The target was an HPt domain-containing protein from Bdellovibrionales.

Target sequence: MSEFKHVDKSAMLHLLEHAGDAGKDLIKSLLQLYESNTPGILSKMKEDIDSSSMGDLCQQAHSLKSSSMSLGAFKMAEVSASIENVLMKKQNREIEFFQEKLNELNQLFPITIEELEQVAKNMV

Starting nanobody: QVQLVESGGGLVQAGGSLRLSCAASGYTFDILVMGWYRQAPGKERELVAGISWFGDGTYYADSVKGRFTISRDNAKNTVYLQMNSLKPEDTAVYYCAAVVYRGGTELYWGQGTQVTVSS

This is the structural model for those sequences.
């Protein structure tokens, strides 16, 4: 059973297995970039929702989904994917849908970072 | 598939500067991060600098902070490494790397470019 409710440690294990000696540095850099970059992404998503810039919102959601999955942050990835899928399939949704999903991401992020740091501590 | 081509390496005296370039082609839409690694003879490959492909995030190894600057031009699918105040300890083969997510995380490498810093 996983010890973590928001992070699947198998993603970082995969990076170590396939990147060899570069794997620890890769994990460290990906985590630092995720930590520094995600607050700006979440702020831009709010701006995009408020201005109905849905193409930009979709790009931000795609980026956040992919970076979250690469580190095993599956809850962040799941919520980001729900935003991306609606927009890529051009489904009509009320603005409240996107606002609620963004609120979920904002609530998940600090918990996710804490778990990512604990998982990485055991590997790097 | 992502293909990476480095350029800009060479021989330089200590205290000098070089600018490395790395052009990416192929499936560049799914790039998460690009960066530079280096490997000196008999040493492990180490991460030097990284940059998020979208957003503002950058990463630098402690040994290069304040001397090296990573940047990107997304229109050209190119990442740059400006290396100032070079030291003999910076002598290595420098590799461009791309982290791509497509159903799993993929790591792509360039062929490398030699940087030699003479004392």
């Amino acid at each position: 059973m996983s010890e973590f409710k928001h992070v699947d440690k198998s993603a970082m294990l995969h990076l170590l297995e396939h990147a060899g000696d570069a794997g620890k540095d890769l994990i460290k850099s990906l985590l630092q970039l995720y930590e520094s970059n995600t607050p700006g992404i979440l702020s831009k998503m709010k701006e995009d929702i408020d201005s109905s810039s849905m193409g930009d919102l979709c790009q931000q959601a795609h980026s956040l989904k992919s970076s979250s999955m690469s580190l095993g942050a599956f809850k962040m990835a799941e919520v980001s994917a729900s935003i991306e899928n609606v927009l890529m399939k051009k489904q009509n949704r009320e603005i409240e849908f996107f606002q609620e999903k963004l609120n979920e991401l904002n609530q998940l992020f600090p918990i996710t970072i804490e778990e990512l740091e604990q998982v990485a501590k055991n590997m790097v | 598939q992502v293909q990476l081509v480095e350029s800009g390496g060479g021989l330089v005296q200590a205290g000098g500067s070089l600018r490395l370039s790395c052009a990416a082609s192929g499936y560049t839409f799914d790039i998460l991060v690009m960066g530079w690694y280096r490997q000196a003879p008999g040493k492990e490959r180490e991460l030097v600098a990284g940059i998020s492909w979208f957003g503002d995030g950058t990463y630098y190894a402690d040994s290069v902070k304040g001397r090296f600057t990573i940047s990107r031009d997304n229109a050209k699918n190119t990442v740059y490494l400006q290396m100032n105040s070079l030291k003999p300890e910076d002598t290595a083969v420098y590799y461009c790397a791309a982290v791509v997510y497509r159903g799993g995380t993929e790591l792509y490498w360039g062929q490398g470019t030699q940087v030699t810093v003479s004392s």

All structures and binding changes described here were computational predictions, not measurements.

## Trial 1: position 57

Mutating CDR2 glycine 57 to serine was predicted to weaken binding relative to the starting design, which stayed the incumbent, or best so far. Glycine's backbone had hydrogen-bonded to target Asn37. Serine bonded to both target Ser36 and Asn37, but binder Leu47 and Asp56 lost their backbone bonds to the target, perhaps outweighing that gain.

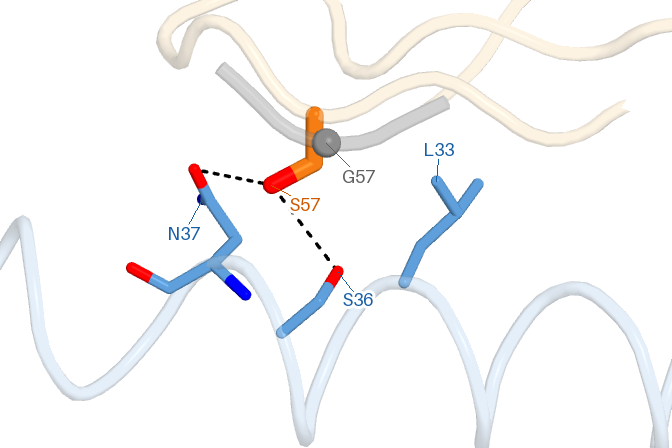
Glycine 57 (gray) to serine (orange), with target Leu33, Ser36 and Asn37 in blue. In every panel, a dashed line is a polar contact in that particular model; a bond that most other predictions lack is treated as absent in the text.

## Trial 2: position 51

The isoleucine 51 to leucine variant was expected to bind far less tightly than the incumbent and was dropped. This CDR2 isoleucine only grazed target Leu33, yet the variant had no reliable binding pose. That faint contact did not explain the loss.

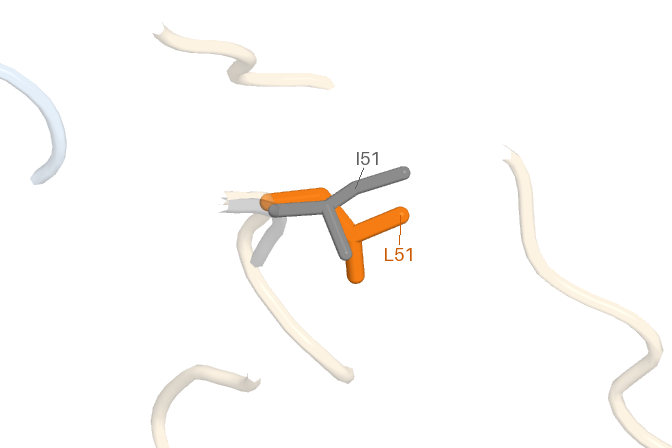
Isoleucine 51 to leucine, with no target residue near enough to draw.

## Trial 3: position 54

Against the incumbent, phenylalanine 54 to valine in CDR2 came out far worse in the prediction and was discarded. The ring had only brushed target Asn37, Gln59 and Ser63, which gave little clue as to why the valine variant could not be placed with confidence.

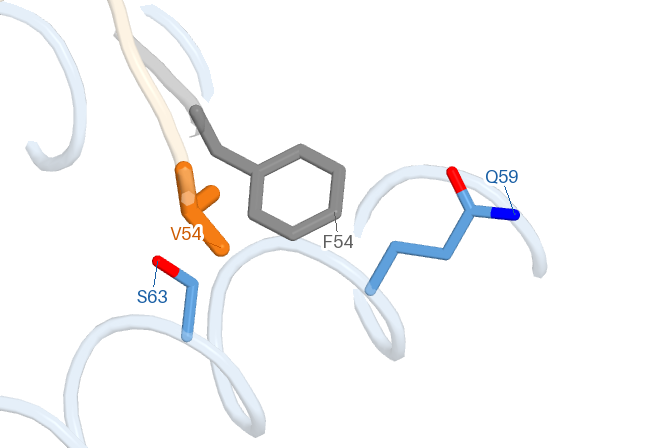
Phenylalanine 54 to valine, beside target Gln59 and Ser63.

## Trial 4: position 32

With leucine 32 mutated to phenylalanine in CDR1, predicted binding was favoured, and the variant became the incumbent. Leucine had rested against target Ser66 and Ser67. Phenylalanine reached target Leu30, Tyr34, Ser67, Ser70 and Leu71, suggesting that the ring filled a largely hydrophobic patch beyond leucine's reach. Binder Phe29 and Thr105 also gained hydrogen bonds to target His62 and Ser70, respectively.

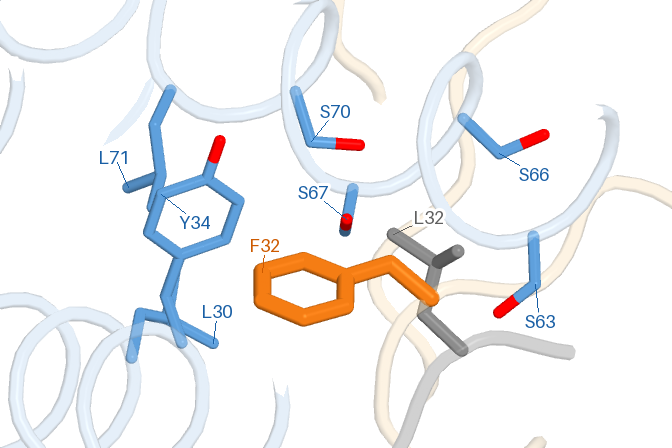
Leucine 32 to phenylalanine, among target Leu30, Tyr34, Ser67, Ser70 and Leu71.

## Trial 5: position 57

When glycine 57 was mutated to serine in the Phe32 background, the binder was predicted to bind more strongly, and the mutation was kept. Serine retained the backbone bond to target Asn37 and added packing and hydrogen bonds with both that residue and Ser36. Unlike in trial 1, nothing was lost elsewhere, which may be why the same mutation now paid off.

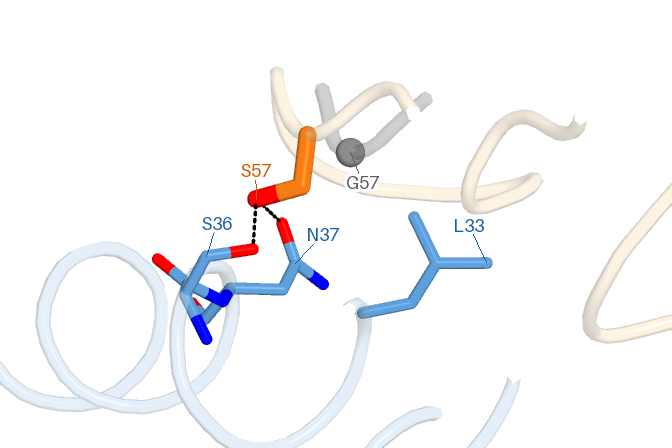
Glycine 57 to serine, near target Leu33, Ser36 and Asn37.

## Trial 6: position 52

The serine 52 to methionine variant was expected to bind less tightly, so the incumbent stood. This CDR2 serine had touched and hydrogen-bonded to target Asn37. Methionine kept the packing and extended it to target Leu33 but gave up the bond, apparently a poor trade in this background.

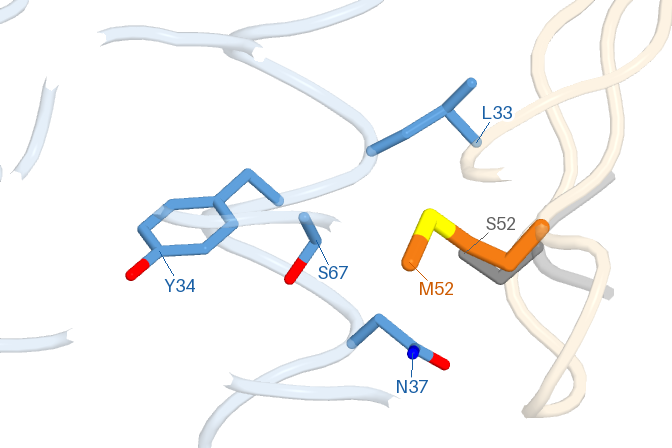
Serine 52 to methionine, with target Leu33, Tyr34, Asn37 and Ser67.

## Trial 7: positions 51, 59 and 107

Isoleucine 51 to aspartate and tyrosine 59 to lysine in CDR2, plus leucine 107 to glycine in CDR3, were together computed to be far worse than the incumbent and were rejected. Binder Tyr59 had lain against target Ser29, Gln32 and Leu33, and binder Leu107 against target Leu26. No dependable pose emerged. Removing hydrophobic surface while adding charges was a plausible cause, but no single mutation could be blamed.

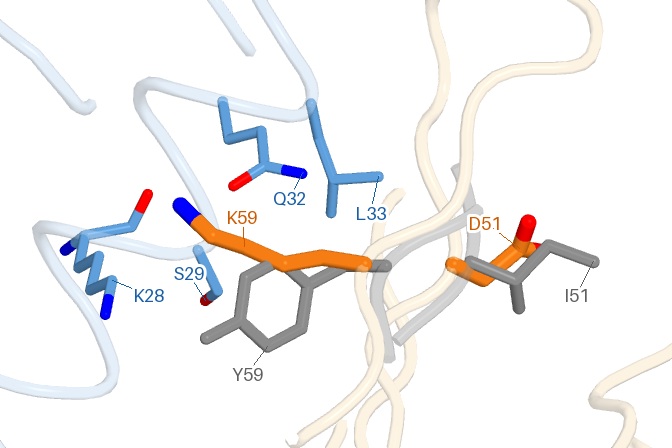
Tyrosine 59 to lysine and isoleucine 51 to aspartate, overlaid on the earlier pose with target Lys28, Ser29, Gln32 and Leu33.

## Trial 8: position 101

With tyrosine 101 mutated to valine in CDR3, the modelled interaction was disfavoured, and tyrosine stayed. Both side chains touched target Ser66, Met69 and Ser70. The cost may have arisen in CDR2, where Ser52 lost its hydrogen bond to target Asn37 and Ser57 its bond to the backbone of target Ser36.

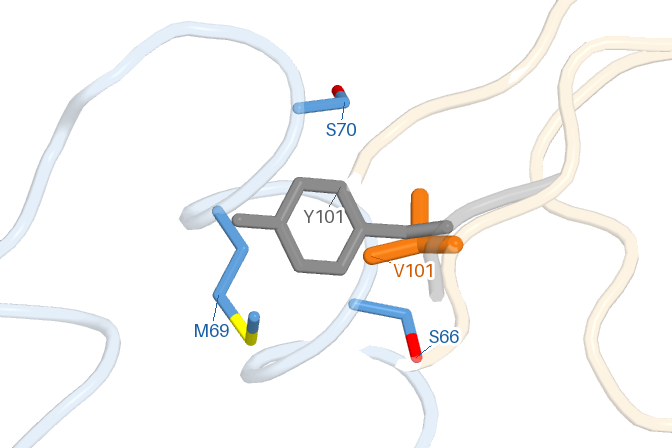
Tyrosine 101 to valine, beside target Ser66, Met69 and Ser70.

## Trial 9: positions 30, 56 and 58

Mutating aspartate 30 to threonine in CDR1, with aspartate 56 to asparagine and threonine 58 to valine in CDR2, was predicted to weaken binding greatly, and none was kept. Binder Asp30 had hydrogen-bonded to target His62 and the Asp56 backbone to target Asn37, while Thr58 scarcely met target Leu33. The variant lacked a trustworthy pose, and the three effects could not be separated.

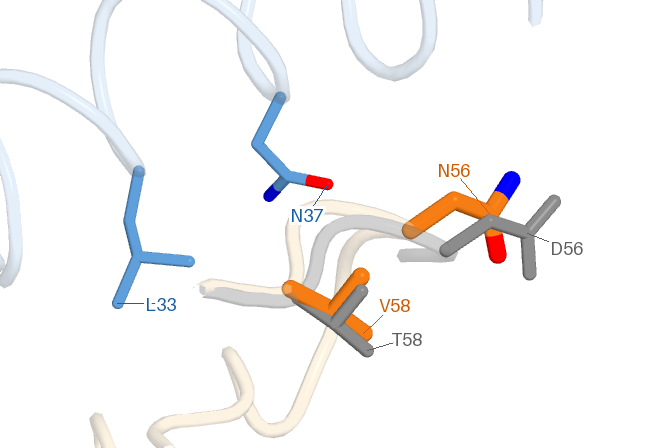
Aspartate 56 to asparagine and threonine 58 to valine, overlaid on the earlier pose with target Leu33 and Asn37.

## Trial 10: position 32

The phenylalanine 32 to valine variant was expected to bind far less tightly, so phenylalanine remained. In this incumbent the ring contacted target Ser66, Ser67 and Ser70. Valine reached only the first two, and binder Tyr101 also lost touch with Ser70. Like leucine, valine seemed too small for the site.

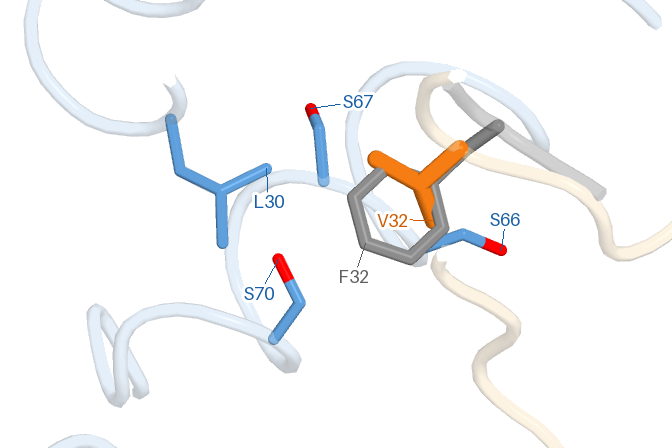
Phenylalanine 32 to valine, with target Leu30, Ser66, Ser67 and Ser70.

## Trial 11: positions 52, 101 and 107

Compared with the incumbent, serine 52 to aspartate, tyrosine 101 to tryptophan and leucine 107 to phenylalanine together gave far worse predicted binding and were dropped. The original residues had bonded to target Asn37, covered the target's Met69 region and touched target Leu26, respectively. Crowding or the added charge might have interfered, but without a credible pose that remained a guess.

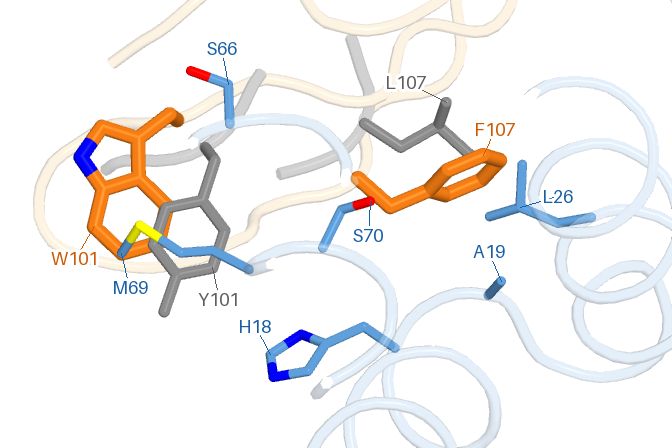
Leucine 107 to phenylalanine and tyrosine 101 to tryptophan, with target His18, Ala19, Leu26, Ser66, Met69 and Ser70.

## Trial 12: positions 52, 54 and 106

With serine 52 to methionine, phenylalanine 54 to valine and CDR3 glutamate 106 to lysine combined, predicted binding was favoured, and all three entered the incumbent. Met52 again exchanged a hydrogen bond to target Asn37 for packing against target Leu33. Val54 kept the backbone bond to target Asn37 and contact with target Ser63, but not Gln59. Neither residue at 106 touched the target steadily.

These contacts did not explain the gain. Met52 and Val54 had each fared worse alone, the latter in the starting design, so their effects may have depended on the surrounding sequence.

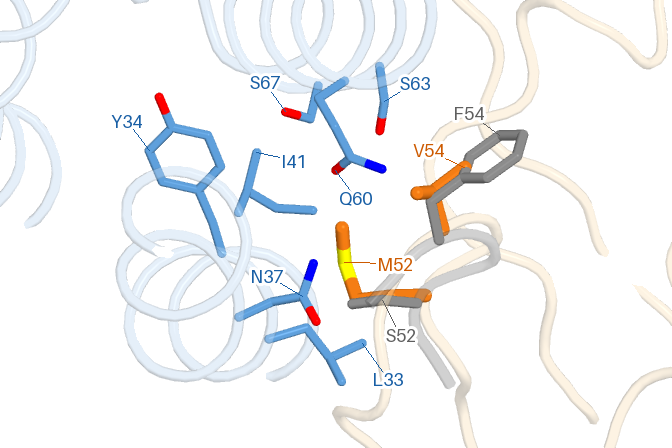
Phenylalanine 54 to valine and serine 52 to methionine, near target Leu33, Tyr34, Asn37 and Ser63.

## Trial 13: position 101

Mutating tyrosine 101 to arginine was predicted to make binding much weaker, and the incumbent held. Tyrosine had leaned on target Met69 and Ser70, whereas the arginine variant found no convincing pose. Taken with the valine result, this suggested that the uncharged patch suited a flat ring better than a small or charged side chain.

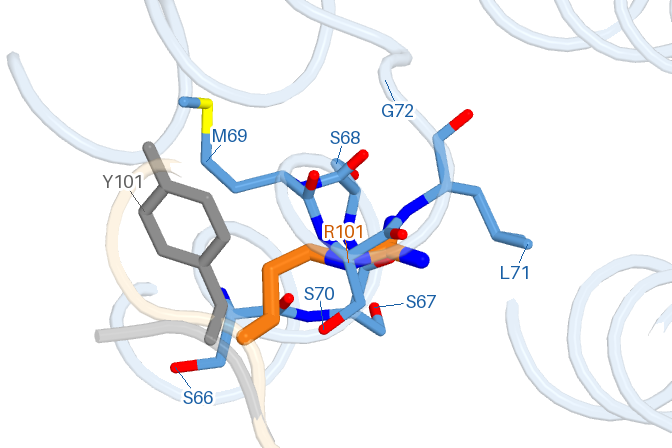
Tyrosine 101 to arginine, overlaid on the earlier pose with target Ser66 through Gly72.

## Trial 14: position 57

The serine 57 to glycine variant was expected to bind far less tightly than the incumbent, so serine stayed. Of its packing and hydrogen bonds with target Ser36 and Asn37, only the bond from the binder's backbone to Asn37 survived. The small hydroxyl side chain appeared to have become an important anchor.

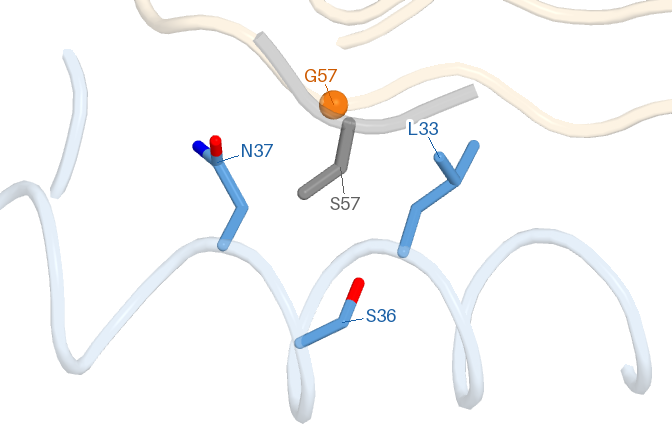
Serine 57 to glycine, beside target Leu33, Ser36 and Asn37.

## Trial 15: positions 29, 30 and 57

Phenylalanine 29 to aspartate and aspartate 30 to phenylalanine in CDR1, with serine 57 to glycine, were computed to be far worse than the incumbent and were discarded. Both CDR1 positions lost their hydrogen bonds to target His62, and glycine again kept only its backbone bond to target Asn37. Since glycine alone had been very costly, the CDR1 share was unclear.

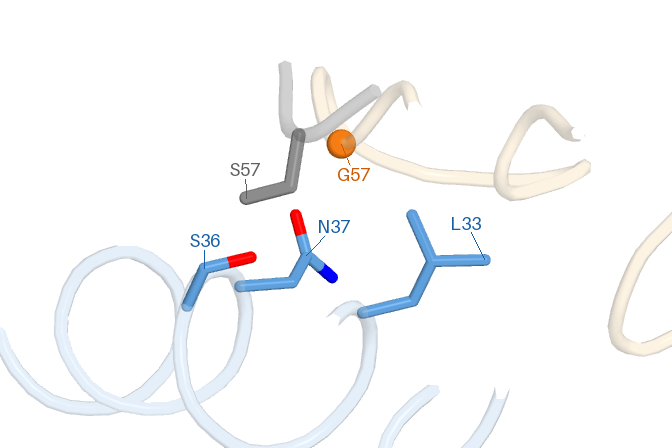
Serine 57 to glycine in the triple variant, with target Leu33, Ser36 and Asn37.

## Trial 16: position 32

With phenylalanine 32 mutated to tryptophan, predicted binding was about unchanged, and the incumbent kept phenylalanine. Tryptophan held on to target Leu30, Ser67, Ser70 and Leu71, swapped Tyr34 for Ser66, and hydrogen-bonded to Ser70. Contacts elsewhere were both gained and lost. The site seemed to accept either aromatic without rewarding extra bulk.

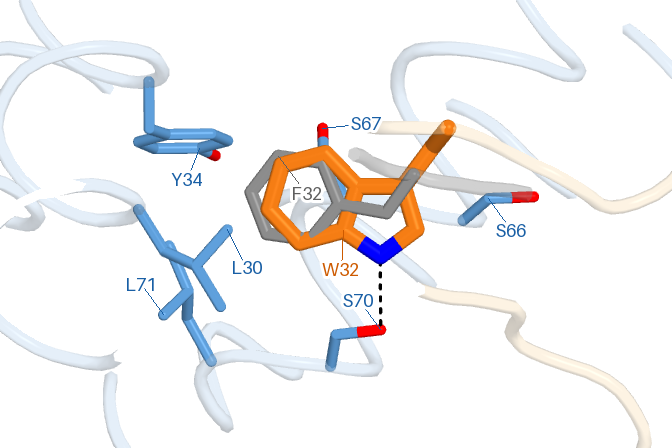
Phenylalanine 32 to tryptophan, among target Leu30, Tyr34, Ser66, Ser67, Ser70 and Leu71.

## Trial 17: position 59

Mutating tyrosine 59 to asparagine was predicted to strengthen binding, giving a new incumbent. Tyrosine had simply packed against target Ser29, Gln32 and Leu33. Asparagine still touched Ser29 and Leu33 while hydrogen-bonding to Gln32 and to both the side chain and backbone of Ser29. Its compact amide probably matched these polar groups better. Binder framework residue Leu47 also gained a backbone bond to target Asp25.

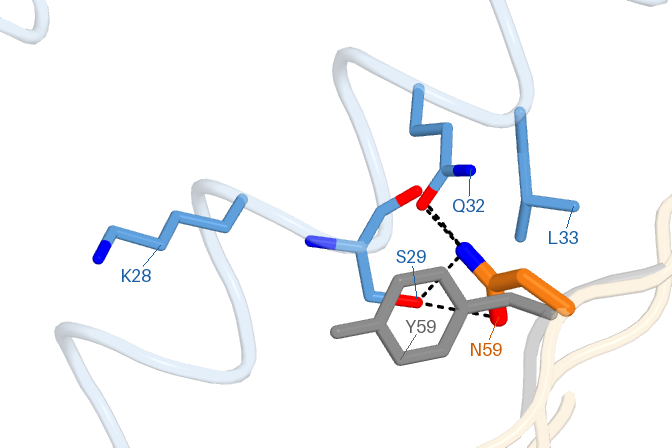
Tyrosine 59 to asparagine, with target Lys28, Ser29, Gln32 and Leu33.

## What the predictions favoured

The best design overall came from trial 17 and was predicted to bind far better than the start. It carried leucine 32 to phenylalanine, serine 52 to methionine, phenylalanine 54 to valine, glycine 57 to serine, tyrosine 59 to asparagine and glutamate 106 to lysine.

Final sequence: QVQLVESGGGLVQAGGSLRLSCAASGYTFDIFVMGWYRQAPGKERELVAGIMWVGDSTNYADSVKGRFTISRDNAKNTVYLQMNSLKPEDTAVYYCAAVVYRGGTKLYWGQGTQVTVSS

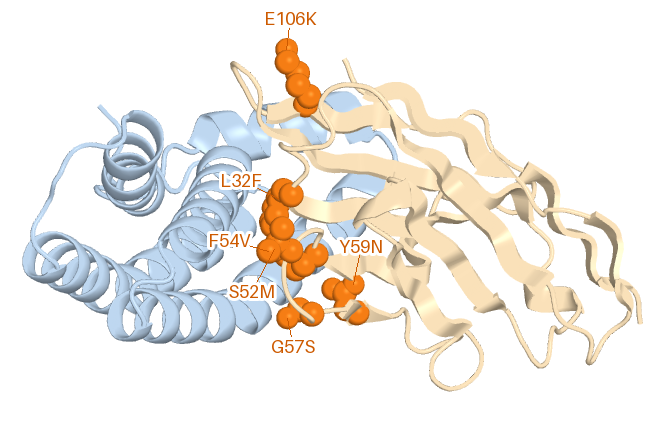
The final complex, with the target pale blue, the binder pale orange and the mutated side chains as orange spheres.

The predictions favoured an aromatic at binder position 32, facing the target patch around Leu30, Ser70 and Leu71, and tyrosine at 101 against target Met69 and Ser70. In CDR2 they favoured compact hydrogen-bonding side chains at two positions: serine at 57 for target Ser36 and Asn37, once Phe32 was present, and asparagine at 59 for target Ser29 and Gln32. Binder Met52, Val54 and Lys106 were supported only as a set.

Other contacts were never tested singly. Binder Phe29 and Asp30 bonded to target His62, while CDR3 Leu107 and framework Tyr37, Leu47 and Trp109 covered the target stretch from His18 to Ser29.

The predictions argued against smaller aliphatic residues at binder position 32, valine or arginine at 101, a return to glycine at 57 alongside Phe32, and even the conservative swap of Ile51 for leucine.